# Fitting a minibinder to a MurR/RpiR family regulator

How can a small helical protein grip a surface that is part acid and part aromatic ring? This site on a MurR/RpiR family transcriptional regulator from Streptococcus sets carboxylates, which are costly to strip of water, near rings that are readily buried.

Target sequence: MKFWERVIINEHTLTDLEDSLVEYIENNKDEVSNQKITILAKHFFTVPNTISRLCHKLGYEGFVDLKSHLKQELELSNTLQTNALADYIYETINLIEKERLKKCVSLFQTSKAVTFFAVGQTGELTKIAVNNFYAFDTKFNFLEYPNTVSRKIELAKKEIFFFVSLSGETKEIIKLAEQAKFNNQIVISLTELSKNTLSKISDISLYCCIKNEKVNGYNVTDKTPLMIVLNQLFHTYLAMQNLI

Starting binder, 94 residues: SKPIIPVMKAQAELLAKMLERNIAKGGKDEDLQDEISQFLQPFIAFIEENGYDELADKVKELYQAFKNGDSDGTEKLINEVLAMIDELEAEANQ

The predicted pose of the binder on its target:
């Protein structure tokens, strides 16, 4: 898992100092991979223990482990592969945190309803995924129209709103997510792996890796990674219901 | 050898974020307050070591306002610090 991917996944747990540290490390990987922990700590007017705690938050065993991974990441960036499509499918599978999926399912079990919303082709794929959940519990639903979702939010009590937006910047979805948060409902999101507005608002943020592609202005982005995450979530639901 | 003024600017902006969050929490987050204090002392020393005595004195005033729980004074002084750094940057023909 790349350094920046670890940062995005853990963004909700980072302090202001840790945010500055991770931006510095990302922009200075070569320098950081070759320096002592005390030099980095001095640069941020802090102590080595602060950096060690950050390393552990990101899933490293310590600063030495972080440096080793940064060196590997720099080497891999110089060896561009010829099968880019398969790479972000593999990256999506590696991003899936089983504990985060279990947290989502635990919330599903105690909620009165789980309402999914997405637009366009993403909406069509999301509907397919919701049909799996609906077959086992009719509290899982997909609503077609933003005004219908808005009305559902207004009346909601102890409900989940699950938004799917690959960019995480779809204005209608952000507006609905903010409305749901204002009404004290739980927001879960699925977006591409990026720092985006929707994931920042969300109580739980799920991610996939995609590569945006256009041919003659037509969006041909492969959305298979989105379905991988939703299918893994469904399988987690079945396992926690003791159905598999 | 990194340029000093860009480093001071980035670190002053980080300090401003920490102070803003401390004010939003009503000064009740003791871990954040300890982190701000731990940051300020070596930051002042760094500024002095690099010969920016007037800026260092302003950050010392800021530290005193912070220790006294003076939120309005703290907000005013951090903005003055940022403005002084912007002036230094402009003089360096950035």
């Amino acid at each position: 898992m790349k350094f920046w991917e670890r940062v995005i996944i853990n963004e909700h747990t980072l302090t202001d100092l840790e945010d500055s540290l991770v931006e510095y490390i990302e922009n200075n990987k070569d320098e950081v991979s070759n320096q002592k922990i005390t030099i980095l700590a001095k640069h941020f007017f802090t102590v080595p223990n602060t950096i060690s705690r950050l390393c552990h938050k990101l899933g490293y065993e310590g600063f030495v482990d972080l440096k080793s991974h940064l060196k590997q990441e720099l080497e891999l960036s110089n060896t561009l592969q010829t099968n880019a499509l398969a790479d972000y499918i593999y990256e999506t599978i590696n991003l899936i945190e089983k504990e985060r999926l279990k947290k989502c399912v635990s919330l599903f079990q105690t909620s009165k309803a789980v309402t999914f919303f997405a637009v366009g082709q993403t909406g069509e794929l999301t509907k397919i995924a919701v049909n799996n959940f609906y077959a086992f519990d009719t509290k899982f639903n997909f609503l077609e129209y933003p005004n219908t979702v808005s009305r559902k939010i207004e009346l909601a009590k102890k409900e989940i709103f699950f938004f799917v937006s690959l960019s995480g910047e779809t204005k209608e979805i952000i507006k609905l997510a903010e409305q749901a948060k204002f009404n004290n409902q739980i927001v879960i999101s699925l977006t591409e792996l990026s720092k985006n507005t929707l994931s920042k608002i969300s109580d739980i943020s799920l991610y996939c890796c995609i590569k945006n592609e256009k041919v003659n202005g037509y969006n041909v982005t492969d959305k298979t990674p989105l379905m991988i995450v939703l299918n893994q979530l469904f399988h987690t639901y079945l396992a926690m219901q003791n159905l598999i | 050898s990194k340029p000093i003024i860009p480093v001071m600017k980035a670190q002053a902006e980080l300090l401003a974020k920490m102070l803003e969050r401390n004010i939003a929490k009503g000064g009740k987050d003791e871990d954040l307050q300890d982190e701000i204090s731990q940051f300020l002392q070596p930051f002042i020393a760094f500024i002095e070591e690099n010969g920016y005595d007037e800026l260092a004195d302003k950050v010392k005033e800021l530290y005193q306002a912070f220790k006294n729980g003076d939120s309005d004074g703290t907000e005013k002084l951090i903005n003055e610090v940022l403005a002084m750094i912007d002036e230094l940057e402009a003089e360096a023909n950035q």

The binder's first helix lies across target D16, L17, S20 and Y24 and reaches target H43, while its second helix gathers around F45 in a target loop. All structures and binding changes here come from a model's predictions, and none is measured.

Each mutant is built on and compared with the reference, the best design so far. Target residues are labelled as such, and all others are the binder's.

## 1. A10Y

Should A10Y be expected to bind worse than the reference?

Result: Yes, worse. A10, in the first helix, has no steady target contact, and with tyrosine the model cannot place the binder reliably. The ring may lack room in these surroundings.

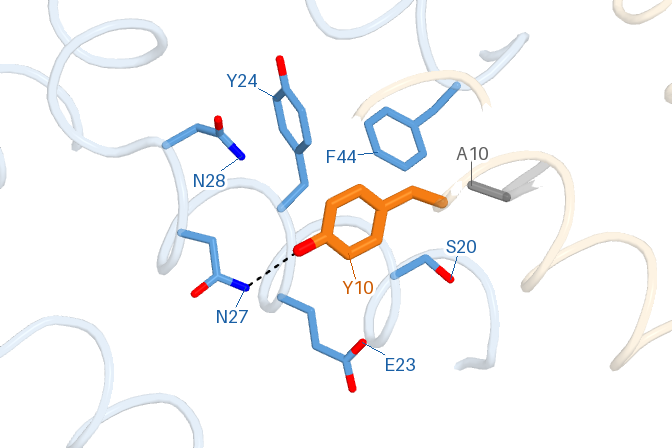
A10Y near target S20, E23, Y24 and F44, with the old side chain gray, the new one orange and target residues blue. Here and below, any dashes link polar atoms that lie close in one sampled model; the text goes by what most predictions agree on, which may be fewer bonds.

## 2. R21F

Briefly, what is the prediction for R21F?

Result: Binding is impaired. R21, further along the first helix, forms a salt bridge with target D16. Phenylalanine cannot pair with a carboxylate, which may be why no dependable pose emerges.

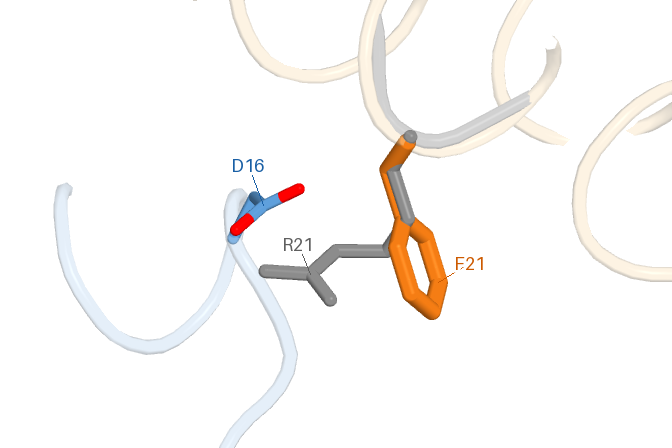
R21F, laid onto the earlier pose, with target D16.

## 3. Q11I

Does predicted binding survive Q11I intact?

Result: No, it weakens. Q11, in the first helix, hydrogen-bonds to the backbone of target H43 and rests against target F45. Isoleucine has no polar group for that bond, and the binder's placement becomes uncertain.

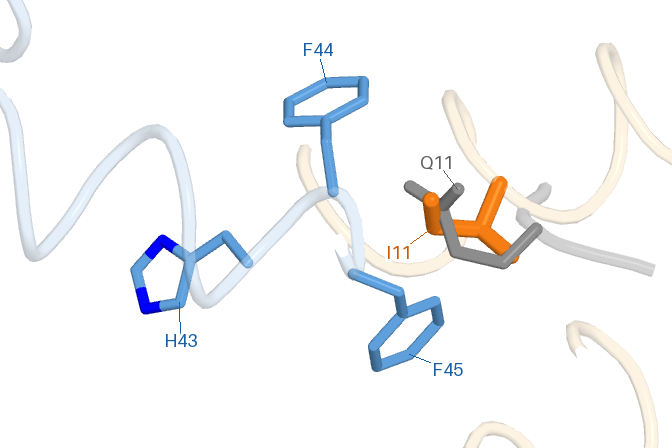
Q11I with target H43, F44 and F45.

## 4. F43M

Does F43M strengthen modelled binding?

Result: Yes, and this mutant becomes the reference. Both side chains touch target F45 from the second helix, but the pose shifts. V7 gains target Y24 and A10 gains target Y24 and F44, while E35 leaves target L17. Flexible methionine may let the first helix settle closer than a rigid ring does.

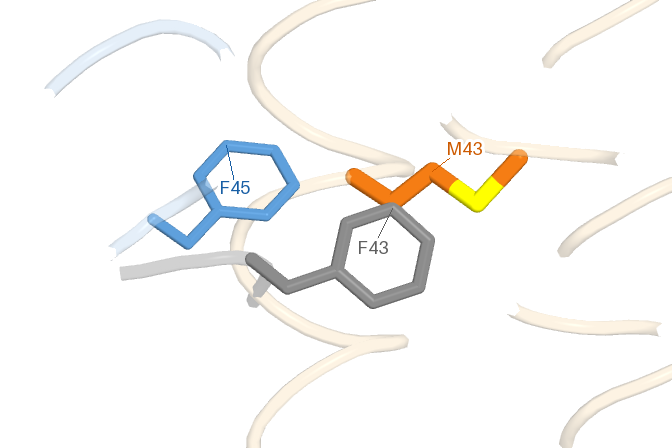
F43M with target F45.

## 5. L14F + R21K

Is L14F + R21K predicted to bind worse than the reference?

Result: Yes, far worse, with no reliable pose. L14, in the first helix, sits against target D16, L17 and S20, where phenylalanine may be too bulky. Lysine keeps the charge of R21 but may not reach target D16 as well. Either edit could be responsible.

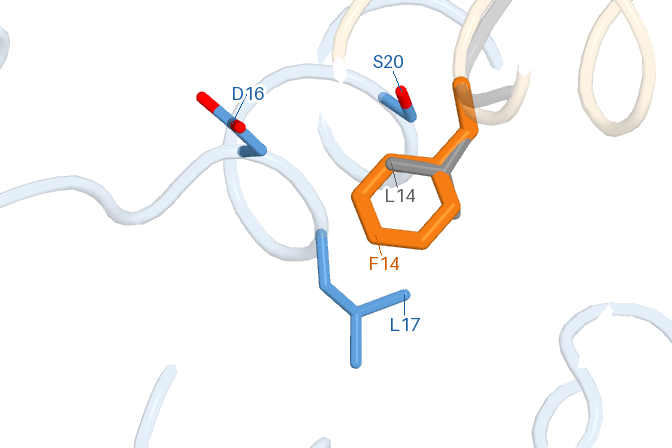
L14F, laid onto the earlier pose, with target D16, L17 and S20.

## 6. A10Y

What does the model make of A10Y now that M43 is present?

Result: Predicted binding is severely impaired. A10 now nestles against target Y24 and F44, and tyrosine leaves the model without a trustworthy pose. Crowding is a plausible cause.

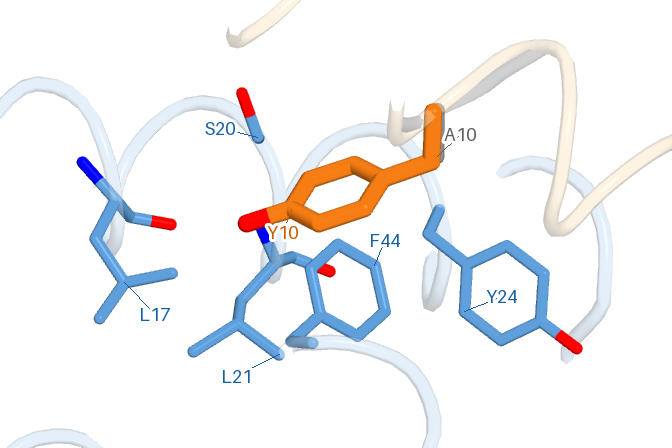
A10Y, laid onto the earlier pose, with target L17, S20, Y24 and F44.

## 7. L14R

Is binding expected to come through L14R unharmed?

Result: No, it weakens greatly, and the pose is unresolved. Arginine might seem suited to nearby target D16, but leucine also covers target L17 and S20. A long, charged side chain probably fits that close space poorly.

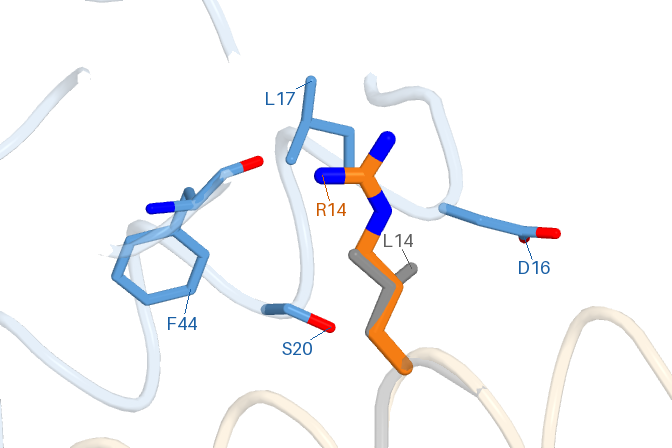
L14R, laid onto the earlier pose, with target D16, L17, S20 and F44.

## 8. P6Q + L14Q

Does P6Q + L14Q tighten predicted binding?

Result: No, it gets much weaker, and no convincing pose is found. P6, early in the first helix, only grazes target Y24 and N28, while Q14 puts an amide where leucine meets target D16, L17 and S20. Mutant 7 casts suspicion on position 14, but losing the rigid proline could also matter.

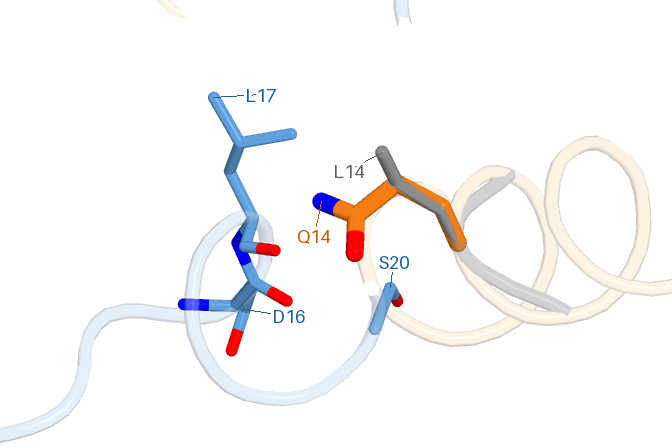
L14Q, laid onto the earlier pose, with target D16, L17 and S20.

## 9. E13K

Should we expect E13K to bind worse than the reference?

Result: No, it should bind better, and it becomes the reference, keeping M43. E13, in the first helix, holds a negative charge close to target E23. Lysine turns that likely repulsion into a salt bridge.

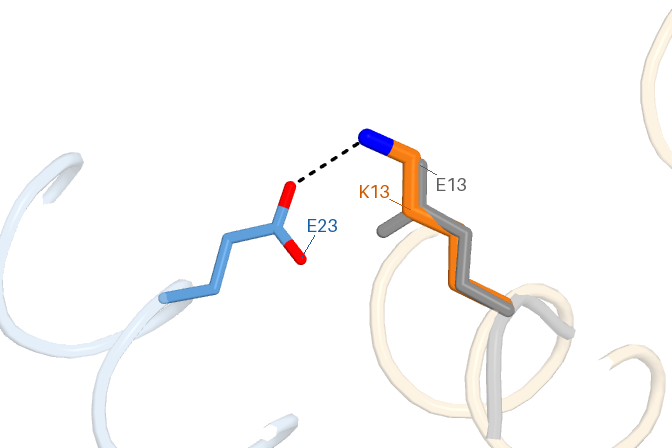
E13K with target E23.

## 10. M43E

In short, how does M43E affect computed binding?

Result: It impairs it greatly. Glutamate still touches target F45, as methionine does. Since both phenylalanine and methionine do better here, the likely cost is burying a carboxylate against a nonpolar ring.

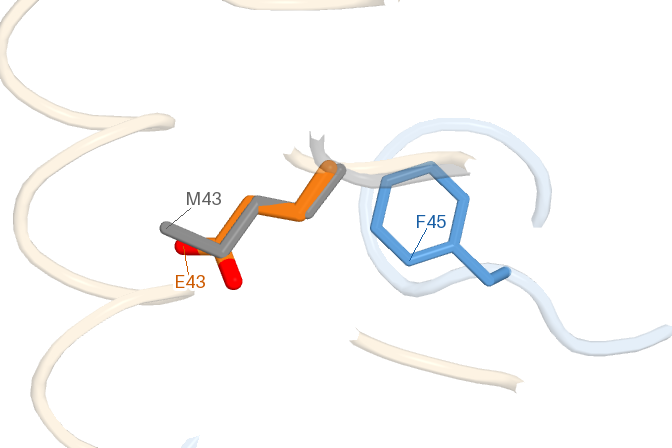
M43E with target F45.

## 11. V7I

Does modelled binding hold up under V7I?

Result: No, it weakens. Isoleucine keeps valine's contacts from the first helix to target Y24 and H43, but F46 in the second helix loses target F45. The extra carbon may nudge the binder out of its seat.

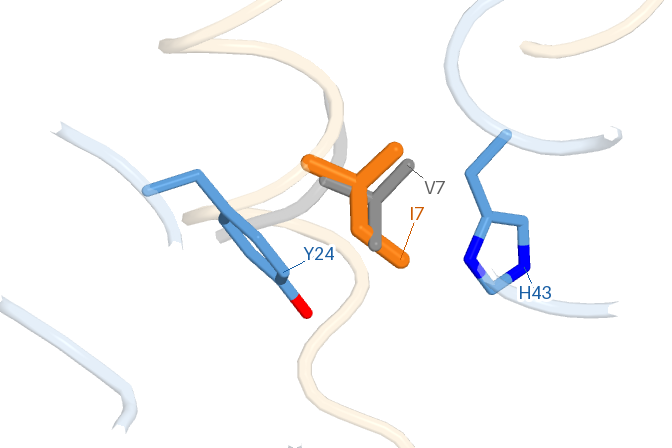
V7I with target Y24 and H43.

## 12. Q11L

Is Q11L predicted to strengthen binding?

Result: No, binding gets far weaker. Leucine lies against target F44 and F45 but gives up glutamine's hydrogen bond to the target H43 backbone. Added nonpolar contact apparently cannot repay that loss.

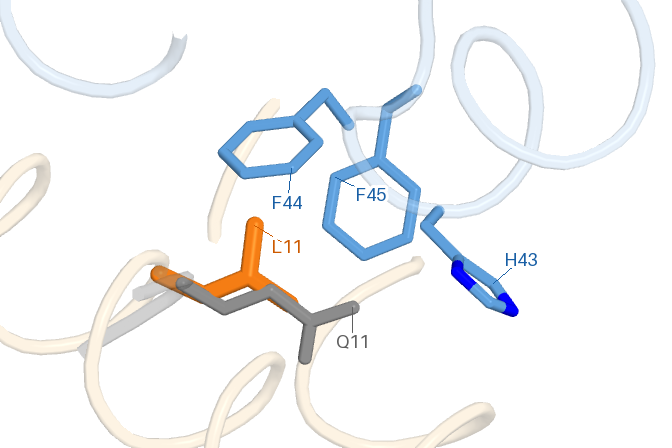
Q11L with target H43, F44 and F45.

## 13. K17H

Would K17H be expected to fall behind the reference?

Result: Yes, it should bind worse. K17, in the first helix, forms a salt bridge with target D19. Histidine instead touches and hydrogen-bonds to target D16, and the A10 backbone gains a bond to target S20. These neutral bonds seem a poor trade for the charge pair.

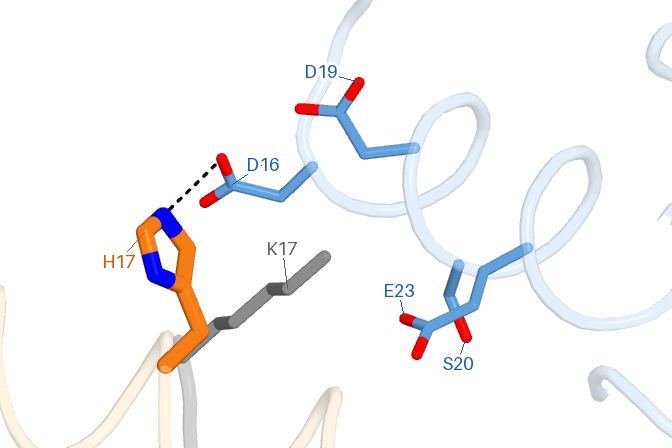
K17H with target D16, D19, S20 and E23.

## 14. R21E

What is the forecast for binding with R21E?

Result: It is heavily impaired, and the model settles on no firm pose. Glutamate removes the salt bridge to target D16 and presumably repels it, reversing the logic of mutant 9.

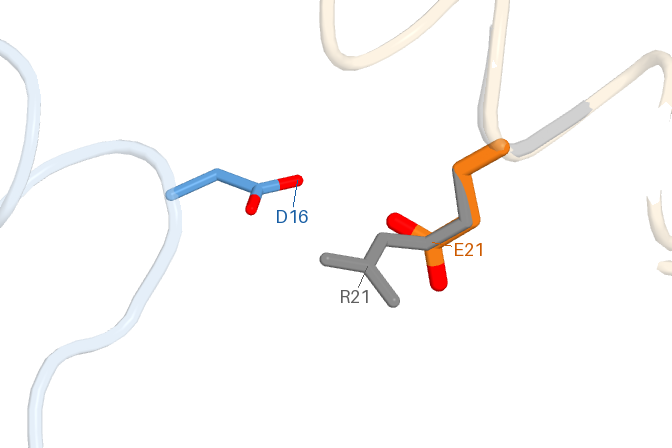
R21E, laid onto the earlier pose, with target D16.

## 15. K17R + P42G

Does K17R + P42G leave predicted binding intact?

Result: No, it weakens. Arginine keeps the salt bridge to target D19, adds one to target E23, and hydrogen-bonds to target S20 and the target D16 backbone. In the second helix, however, glycine scarcely reaches target F45, which proline covers. That loss may outweigh the gains, though neither edit is tested alone.

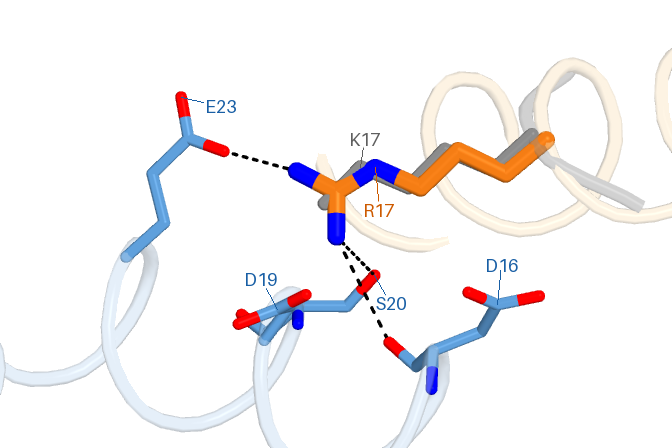
K17R with target D16, D19, S20 and E23.

## 16. Q11V

Does Q11V improve computed binding?

Result: No, it gets much weaker, with no credible pose. Like isoleucine and leucine, valine cannot hydrogen-bond to the target H43 backbone, and it is also shorter for reaching target F45. The shared failure points to glutamine's amide.

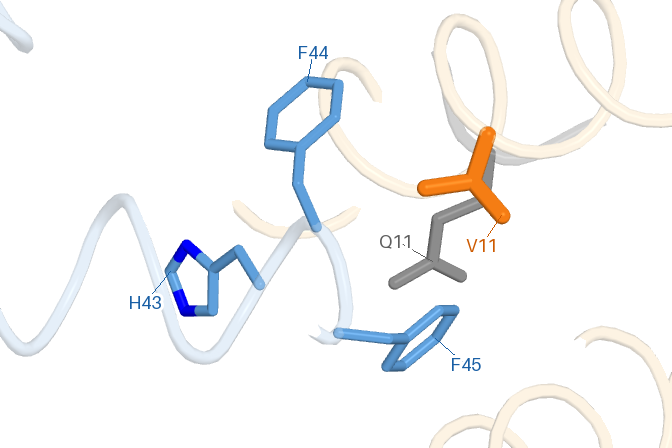
Q11V with target H43, F44 and F45.

## 17. A10Y + L14A

Should A10Y + L14A be predicted to bind worse than the reference?

Result: No, it should bind better, and it becomes the reference. Y10 keeps alanine's contacts with target Y24 and F44, adds target E23, and hydrogen-bonds to target N27. A14 gives up leucine's packing on target D16, L17 and S20, but the backbones at both 10 and 14 now bond to target S20. K17 also settles against target D19 and S20, and M18 against target D16.

Shrinking position 14, one helical turn away, may let the helix accommodate the tyrosine that fares badly in mutants 1 and 6. Neither edit is tested alone with K13 present, so the credit goes to the pair.

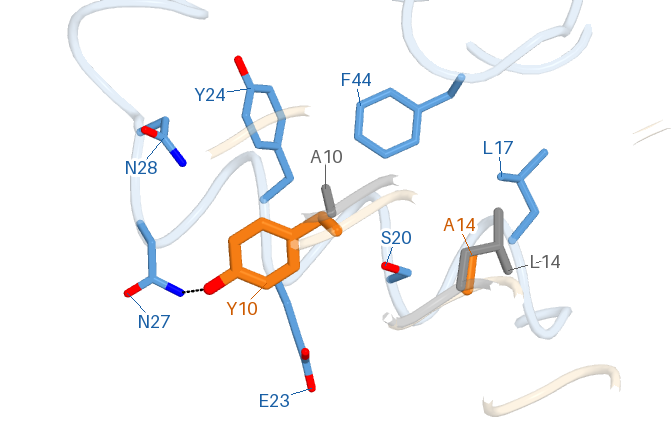
A10Y + L14A with target L17, S20, E23, Y24, N27 and F44.

## 18. R21P

Briefly, what does R21P do to predicted binding?

Result: It impairs it severely, leaving the pose undetermined. Proline removes the salt bridge to target D16 and, lacking a backbone NH, may also distort the first helix.

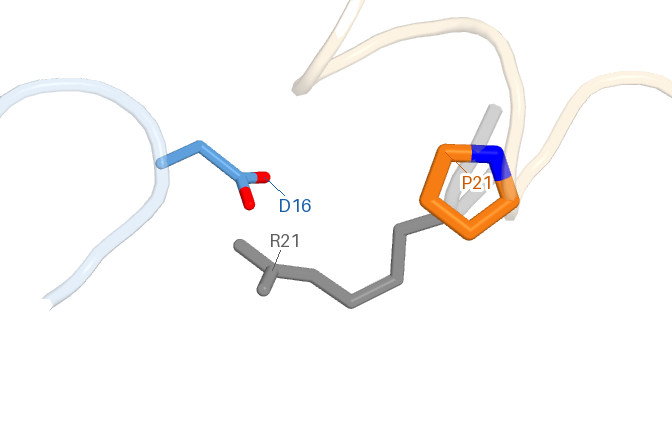
R21P, laid onto the earlier pose, with target D16.

## What this target wants

The best design is mutant 17, carrying A10Y + E13K + L14A + F43M. It is predicted to bind far better than the start, with a confidently modelled interface.

Final sequence: SKPIIPVMKYQAKALAKMLERNIAKGGKDEDLQDEISQFLQPMIAFIEENGYDELADKVKELYQAFKNGDSDGTEKLINEVLAMIDELEAEANQ

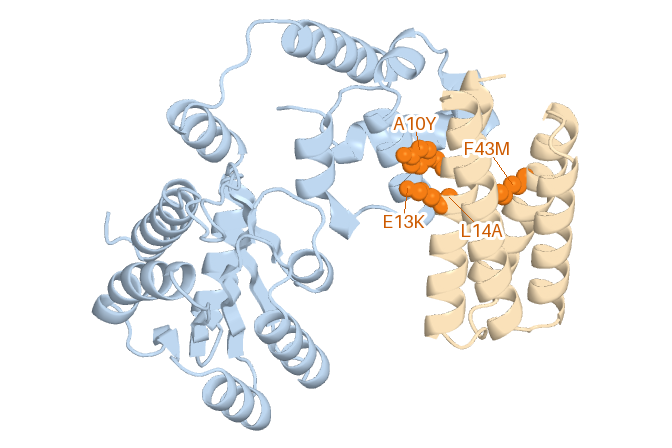
The final complex, with the target pale blue, the binder pale orange and side chains that differ from the start as orange spheres.

The predictions favor positive charges along the first helix: K13 for target E23, K17 for target D19 and R21 for target D16. They favor glutamine at 11 for the target H43 backbone, and compact valine at 7 against target Y24 and H43. Tyrosine at 10 is favored together with alanine at 14, with the backbone close to target S20. Around target F45, they favor a nonpolar cradle of F39, P42, M43 and F46.

They argue against acids at 13, 21 or 43, histidine at 17, aliphatic replacements for Q11 and loss of R21. Added bulk at 7 or 14 also looks unwise, as does tyrosine at 10 while leucine remains at 14.